# Editing a nanobody against a single-stranded DNA-binding protein

A tryptophan, with its broad double ring, stood out among the strands and charged side chains of this binding site. It belonged to the target, a single-stranded DNA-binding protein from Rhodobacterales, and the binder was a nanobody. No affinity was measured here: the structures and outcomes are all predictions.

Target sequence: MNTFTFTGRVVADHDGVRQVGDNKVLNFRVASDVGFSNHKSTLWLSCALWNKRAEALAPMLSKGQFVAISGELSQREYEKDGQTRTALEVRVGEVDLGPKVQGGSQQPTSSGGQVDDEVPF

Starting nanobody: DVQLVESGGGLVQPGGSLRLSCAYSGSTFDIRYLDWYRQAPGKERELVAGIANFFFGPADSTNYADSVKGRFTISRDSAKNTVYLQMNSLKPEDTAVYYCNAIVDTPLRLISYWGQGTQVTVSS

Folding the sequences together gives this model.
């Protein structure tokens, strides 16, 4: 059995939905804080979300978005600055962005008074 | 890092065939996507065909632009670190510079590496 459940935040804007064979995929990246007190660390997770949900959720999975995810975990190697590192990869099964504050409204700006870096209203 | 070198371009008559090759080197085990793009004069670069490498993804992860389906075939020889684009039934519309692209999916972002391109010209 391979089940991995975590919460975190999207760390960067994604590059959009991509066609893969007869399927569509959204690759997005999540930082998940683990541990407590003075033993905290961050898991950096490369997430893949497939097909209908990739298209539906792509506009919402922008940098800073909170996510709760259940899926399958694997690992792979990658290179950065000439060093081999390990990436943690997740095939997303379930994802929850939490309750919506204003159902059906446009993306809000960041403050109650609507700050510069937020979406409209 | 990933380095890419394309070859196999040239002049061909309509209806002819070419096989493009892209030799890739460097950190090849971390490549998520290997793609062919093309750019015709005065047009934007467009995806032609791609191969994806996912652990939990669907088997056989190739995709093609609608304009080339049935005529072009992308393939990979991992032993030679080479990706191929077999181009059959070539049309004048296929005239473009063809670029090999490798994409590494890191925890922070996708990192894209490009070759210098190879010219394909389809004319009488």
């Amino acid at each position: 059995m391979n089940t991995f459940t975590f919460t975190g935040r999207v760390v960067a804007d994604h590059d959009g939905v991509r066609q893969v064979g007869d399927n569509k995929v959204l690759n997005f990246r999540v930082a998940s804080d683990v541990g407590f007190s003075n033993h905290k660390s961050t898991l950096w997770l490369s997430c893949a979300l497939w097909n209908k949900r990739a298209e539906a959720l792509a506009p919402m999975l922008s940098k800073g978005q909170f996510v709760a995810i259940s899926g399958e975990l694997s690992q792979r190697e990658y290179e950065k600055d000439g060093q081999t590192r390990t990436a943690l990869e997740v095939r997303v099964g379930e994802v929850d962005l939490g309750p919506k504050v204003q159902g059906g409204s446009q993306q809000p700006t960041s403050s109650g008074g609507q700050v510069d870096d937020e979406v409209p209203f | 890092d990933v380095q890419l070198v394309e070859s196999g371009g040239g002049l061909v008559q309509p209806g002819g065939s070419l096989r493009l090759s892209c030799a890739y080197s460097g950190s090849t085990f971390d490549i998520r996507y290997l793609d062919w793009y093309r750019q015709a004069p005065g047009k934007e670069r467009e995806l032609v065909a791609g191969i994806a490498n996912f652990f939990f993804g669907p088997a056989d992860s190739t995709n093609y632009a609608d304009s080339v389906k049935g005529r072009f075939t992308i393939s990979r020889d991992s032993a030679k670190n080479t990706v191929y684009l077999q181009m059959n039934s070539l049309k004048p519309e296929d005239t473009a510079v063809y670029y090999c692209n490798a994409i590494v999916d890191t925890p922070l972002r996708l990192i894209s590496y490009w070759g210098q391109g190879t010219q394909v010209t389809v004319s009488s």

In the starting model, the nanobody's second binding loop, CDR2, lay against that tryptophan, W50. CDR1 formed salt bridges with target R18 and E89, while CDR3 reached target R29 and W44. A script chose the edits, applying each step to the best design so far.

## 1. P58Y

Binder P58 in CDR2, which rested on target W50, became tyrosine. The modelled interface deteriorated sharply, leaving no reliable binding pose. Tyrosine may have been too bulky, or the loop may have needed proline's constrained backbone.

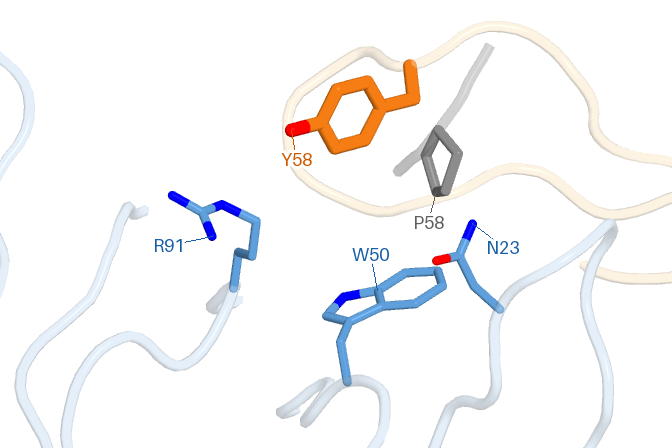
P58Y laid onto the earlier pose near target N23, W50 and R91, with the old side chain gray, the new one orange and target residues blue. These views use one predicted model apiece and draw its polar contacts as dashes; only those that persist from model to model count as bonds in the text.

## 2. F29S

Serine replaced binder F29, a CDR1 ring lying along target E77, Y78 and E79. The calculation was indifferent, and F29 stayed. Serine made no lasting contact, suggesting that the ring's packing had contributed little.

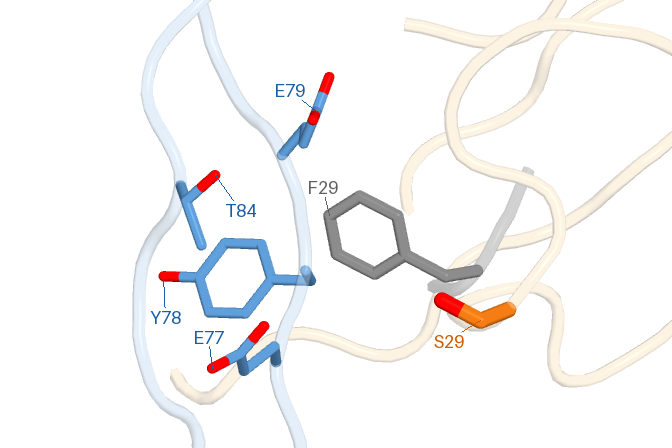
F29S beside target E77, Y78, E79 and T84.

## 3. Y33A+F55Y+F56Y

Binder Y33 touched target R18 and hydrogen-bonded to N27. In CDR2, F55 met target S74, and F56 covered target E72, L73, S74 and R91. Removing the first ring and adding hydroxyls to the other two was strongly disfavored by the calculation. No dependable pose emerged, and the blame could not be divided among the edits.

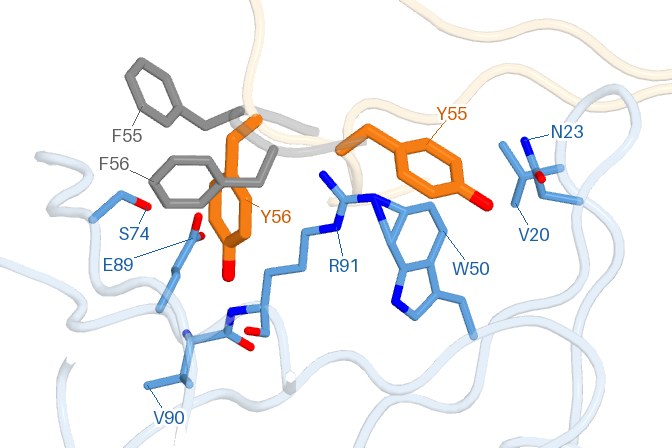
F56Y and F55Y with nearby target residues including W50, S74, E89 and R91.

## 4. F55L

This step exchanged binder F55, the ring against target S74, for leucine. The modelled interface deteriorated badly, and the nanobody's placement became uncertain. Leucine is also hydrophobic, so that property alone apparently could not substitute for a flat ring.

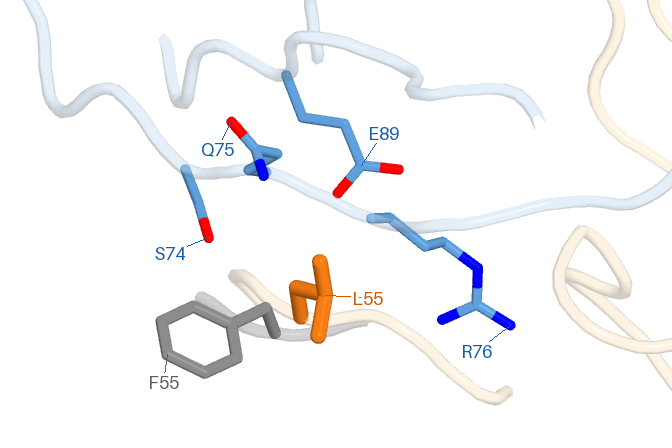
F55L near target S74, Q75, R76 and E89.

## 5. P58S

Binder P58, against target W50, was changed to a small, polar serine. The calculation strongly disfavored it and found no convincing pose. With large and small replacements faring alike, the likelier explanation was the loss of proline's ring, which both restrains a backbone and stacks well on tryptophan.

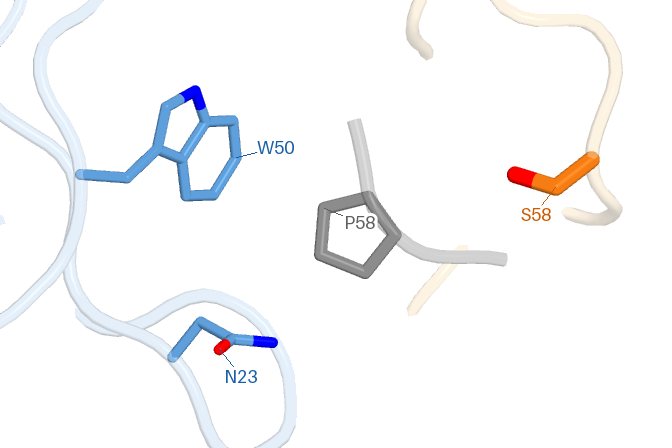
P58S superimposed on the earlier pose beside target N23 and W50.

## 6. G57L

Binder G57 in CDR2 only grazed target W50. Giving it a leucine side chain left the modelled interface about as good as before, so glycine remained. Leucine settled onto W50, but binder P58 lost that contact and binder F56 lost target L73. The gain and losses may have cancelled.

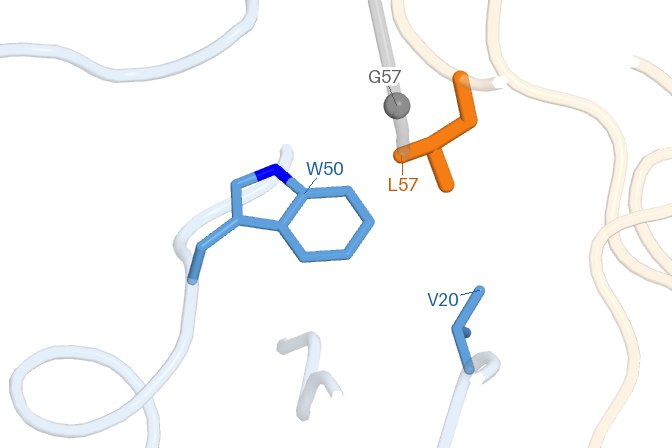
G57L with target V20 and W50.

## 7. R32F+F54Y+F56W

Binder R32 in CDR1 formed a salt bridge with target E89, close to the positive target R76. Binder F54 leaned on target V25 and W50, and binder F56 on the patch around target S74 and R91. With all three replaced, the modelled interface deteriorated greatly. No trustworthy pose remained to distinguish the effects of lost charge and enlarged aromatics.

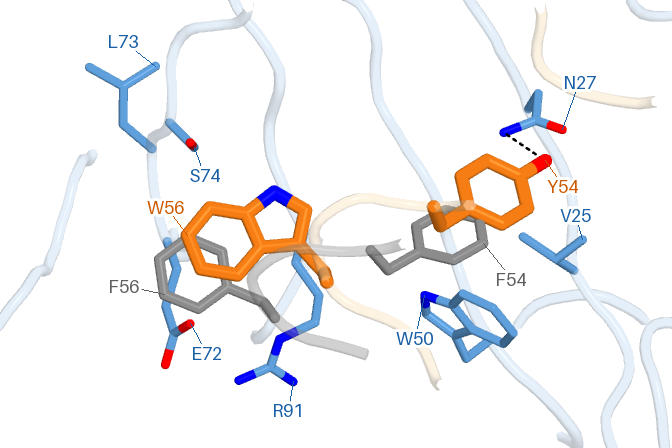
F56W and F54Y among target residues including V25, W50, S74 and R91.

## 8. F55G

Glycine removed the side chain of binder F55, the neighbor of target S74. This was disfavored by the calculation, and the pose was uncertain. The setback was milder than with leucine, so lost bulk could not be the whole story. Perhaps a branched side chain fitted more awkwardly than none.

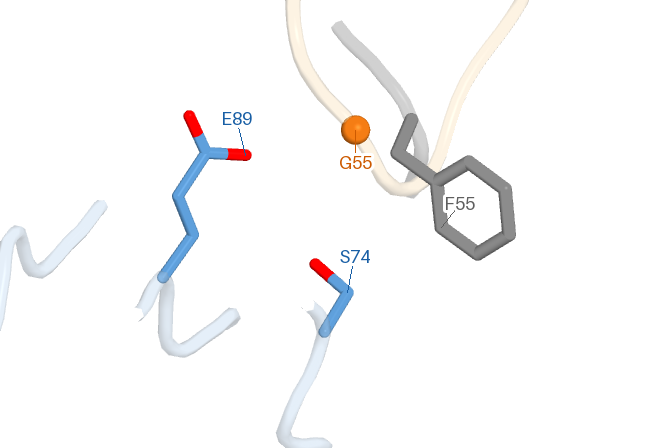
F55G next to target S74 and E89.

## 9. D35L

Binder D35 in CDR1, the salt-bridge partner of target R18, became leucine. A steep deterioration of the modelled interface followed, with no clear placement for the nanobody. Leucine cannot balance arginine's charge or accept its hydrogen bonds through its side chain, which probably explained the loss.

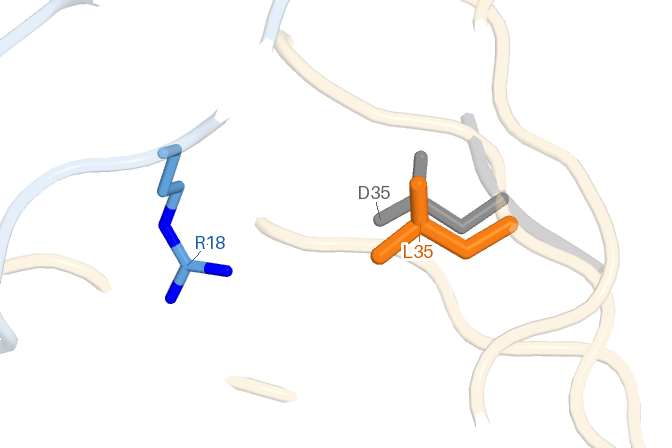
D35L with target R18.

## 10. R32L+F56V+P58I

Branched hydrophobic residues replaced three binder side chains: R32, paired with target E89; F56, against target E72, L73, S74 and R91; and P58, on target W50. The combination was heavily disfavored by the calculation and gave no reliable pose. Given steps 1 and 5, losing proline might have sufficed, though no edit was isolated here.

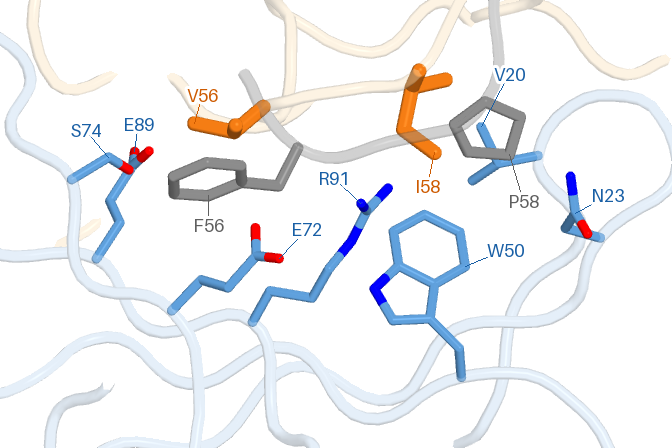
F56V and P58I near target residues including W50, E72, S74 and R91.

## 11. T28I

Binder T28 in CDR1, which had no persistent contact with the target, became isoleucine. The modelled interface improved, making this the best design so far. Isoleucine made no lasting contact either, although D60 in the binder's framework now touched target G21. The contacts at position 28 did not explain the gain; a shift in loop conformation was one possibility.

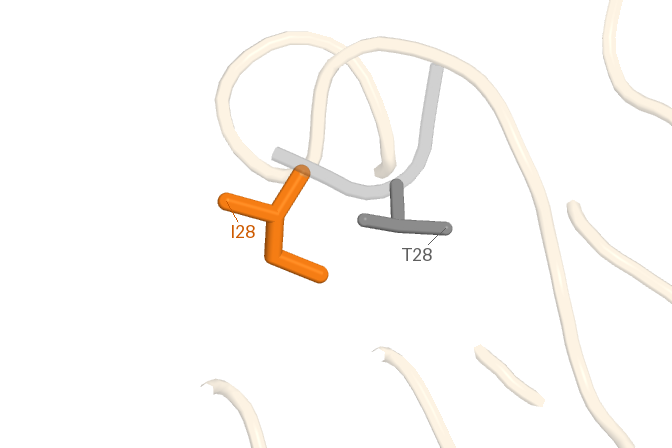
T28I, with no target residue near enough to be drawn.

## 12. F56L+I103V+D105E

Binder F56 lay across target E72, L73, S74 and R91. In CDR3, I103 brushed target R18, while D105 made a salt bridge to target R29 and a hydrogen bond to S46. The calculation favored the three edits together, and they were carried forward with T28I.

Binder L56 gave up target L73 but added a backbone hydrogen bond to R91. Binder V103 had no stable contact, and E105 kept both of aspartate's partners. Elsewhere, binder L108 reached target V11, while the hydrogen bonds from binder Y33 to target N27 and binder T106 to target R29 disappeared. Glutamate's longer reach may have eased the charge pairing, but no single edit could be credited.

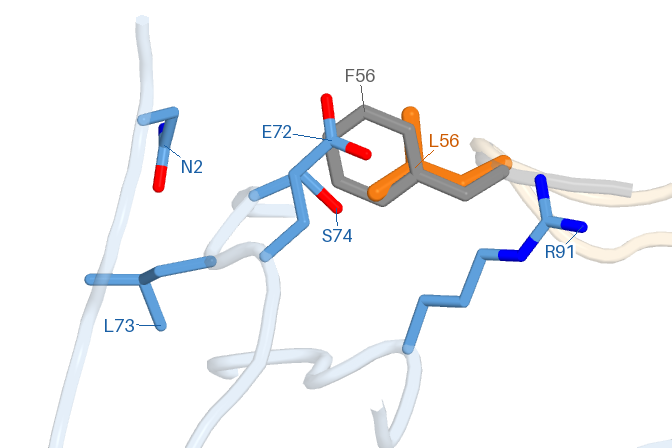
F56L beside target N2, E72, L73, S74 and R91.

## 13. R32F

Binder R32 now hydrogen-bonded to target S46 as well as pairing with E89, still close to target R76. Phenylalanine in its place made the modelled interface deteriorate severely, and no credible pose survived. Arginine's polar contacts seemed to outweigh any repulsion from the neighboring positive charge.

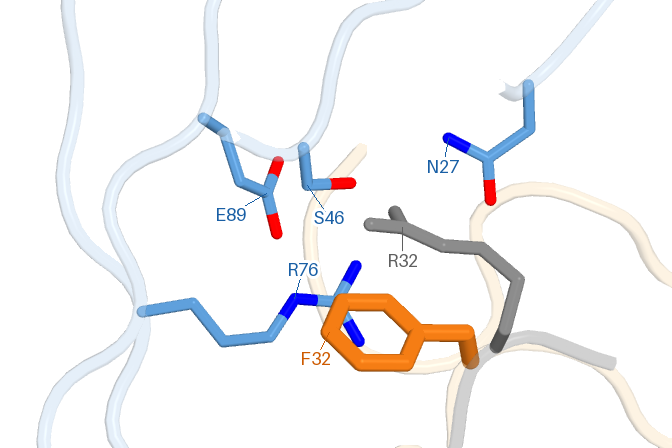
R32F laid onto the earlier pose near target N27, S46, R76 and E89.

## 14. F29V+D35L+F55W

Binder F29 skimmed target Y78, binder D35 paired with target R18, and binder F55 touched target S74 while making a backbone hydrogen bond to E89. Changing all three was strongly disfavored by the calculation, leaving the pose unresolved. D35L had done comparable damage alone, so the other edits could not be judged.

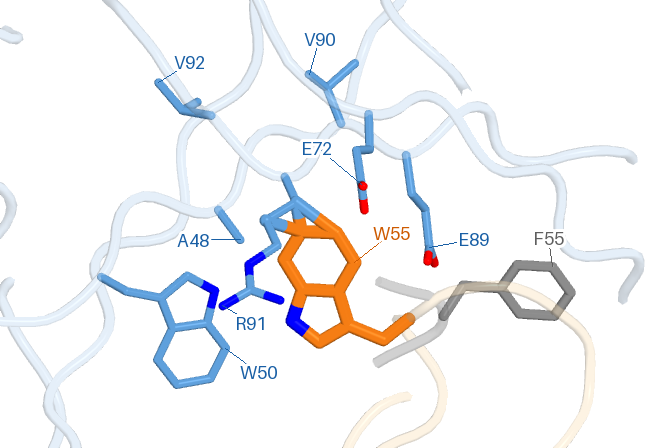
F55W among target residues including A48, W50, E89 and R91.

## 15. Y33W

Binder Y33, resting against target R18, grew into tryptophan. The modelled interface deteriorated markedly. Yet the new ring kept R18 and also reached target V20 and V25, so the contacts did not account for the result. The larger ring may have crowded its surroundings, or tyrosine's hydroxyl may have mattered.

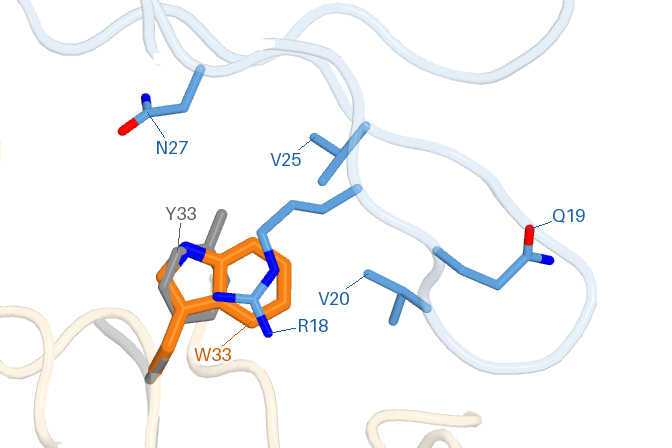
Y33W with target R18, Q19, V20, V25 and N27.

## 16. F29E+D30E+I51Y

In CDR1, F29 lightly touched target Y78 and D30 sat against it; in CDR2, I51 just reached target R18. The calculation showed no real preference for the edited version, which was not kept. Binder E29 formed a salt bridge with target R76, and binder E30 one with target K80, while Y51 remained marginal. The new charge pairs may only have repaid the cost of shedding water and ordering flexible side chains.

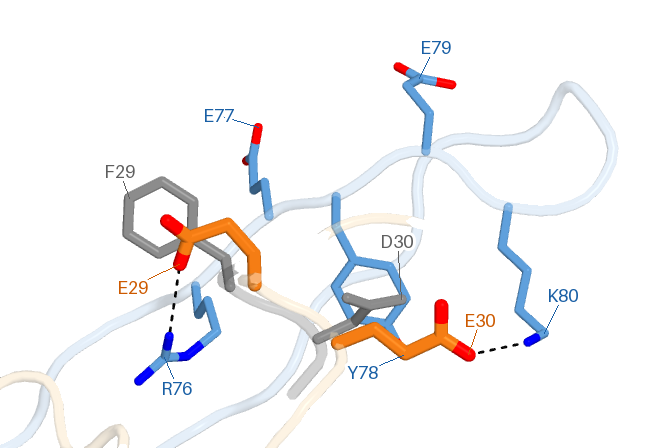
D30E and F29E along target R76, E77, Y78, E79 and K80.

## 17. N53Q

Binder N53 in CDR2, which lay against target R76, was lengthened by one carbon to glutamine. The edit was disfavored by the calculation. Glutamine found no steady partner, and binder L56 lost its backbone hydrogen bond to target R91, although binder F29 settled onto target Y78. The shorter amide probably fitted the loop better.

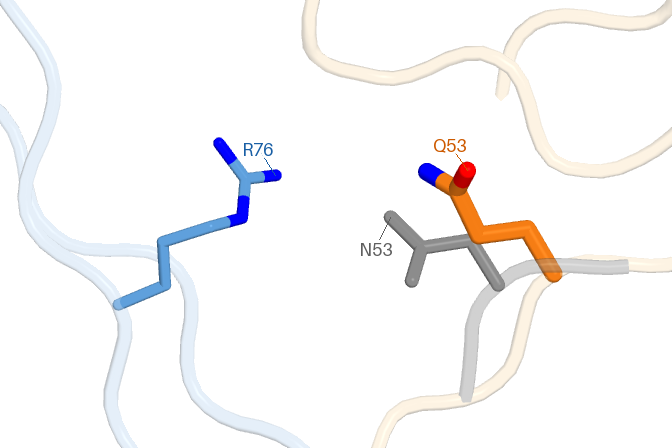
N53Q beside target R76.

## 18. L56F

Binder L56 contacted target E72, S74 and R91, with a backbone hydrogen bond to that arginine. When it returned to phenylalanine, the modelled interface improved, and the edit was kept. The ring regained target L73 at the expense of the hydrogen bond, and binder F29 closed onto target Y78. Broader coverage of the strand seemed the better bargain, implying that step 12's gain came from one or both CDR3 edits.

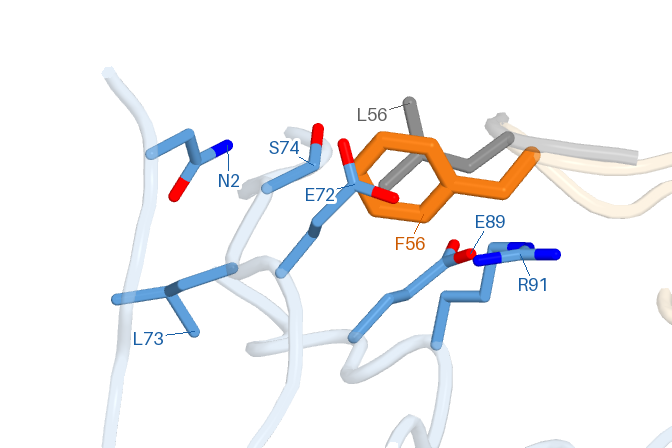
L56F near target residues including E72, L73, S74 and R91.

## The resulting design

The best design overall came from step 18 and carried T28I+I103V+D105E. The calculation strongly favored it over the start, and its interface was predicted with confidence.

Final nanobody: DVQLVESGGGLVQPGGSLRLSCAYSGSIFDIRYLDWYRQAPGKERELVAGIANFFFGPADSTNYADSVKGRFTISRDSAKNTVYLQMNSLKPEDTAVYYCNAVVETPLRLISYWGQGTQVTVSS

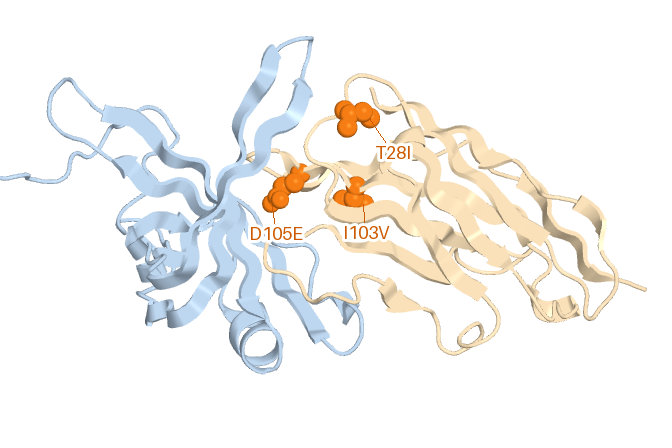
The whole final complex, with the target pale blue, the binder pale orange and side chains that differ from the start as orange spheres.

## What this target wants from a binder

The predictions favored complementary charges: binder D35 against target R18, binder R32 against target E89, and an acid at binder position 105 against target R29. Glutamate there was favored together with V103, though the two were never separated. Isoleucine was preferred at binder position 28, apparently for an indirect effect.

In CDR2, they favored proline at 58 on target W50, phenylalanines at 55 and 56 around target S74, and asparagine at 53. Binder F54 also covered W50, and binder P107 and L108 covered target W44, but these were never tested individually. Binder positions 29 and 57 tolerated change without reward.

The edits to avoid, by these predictions, were hydrophobic replacements for binder R32 or D35, removal of the P58 or F55 rings, and enlargement of Y33 or N53. Extra contacts alone did not guarantee a better modelled interface: the calculation preferred matched charges and rings of the size that fitted.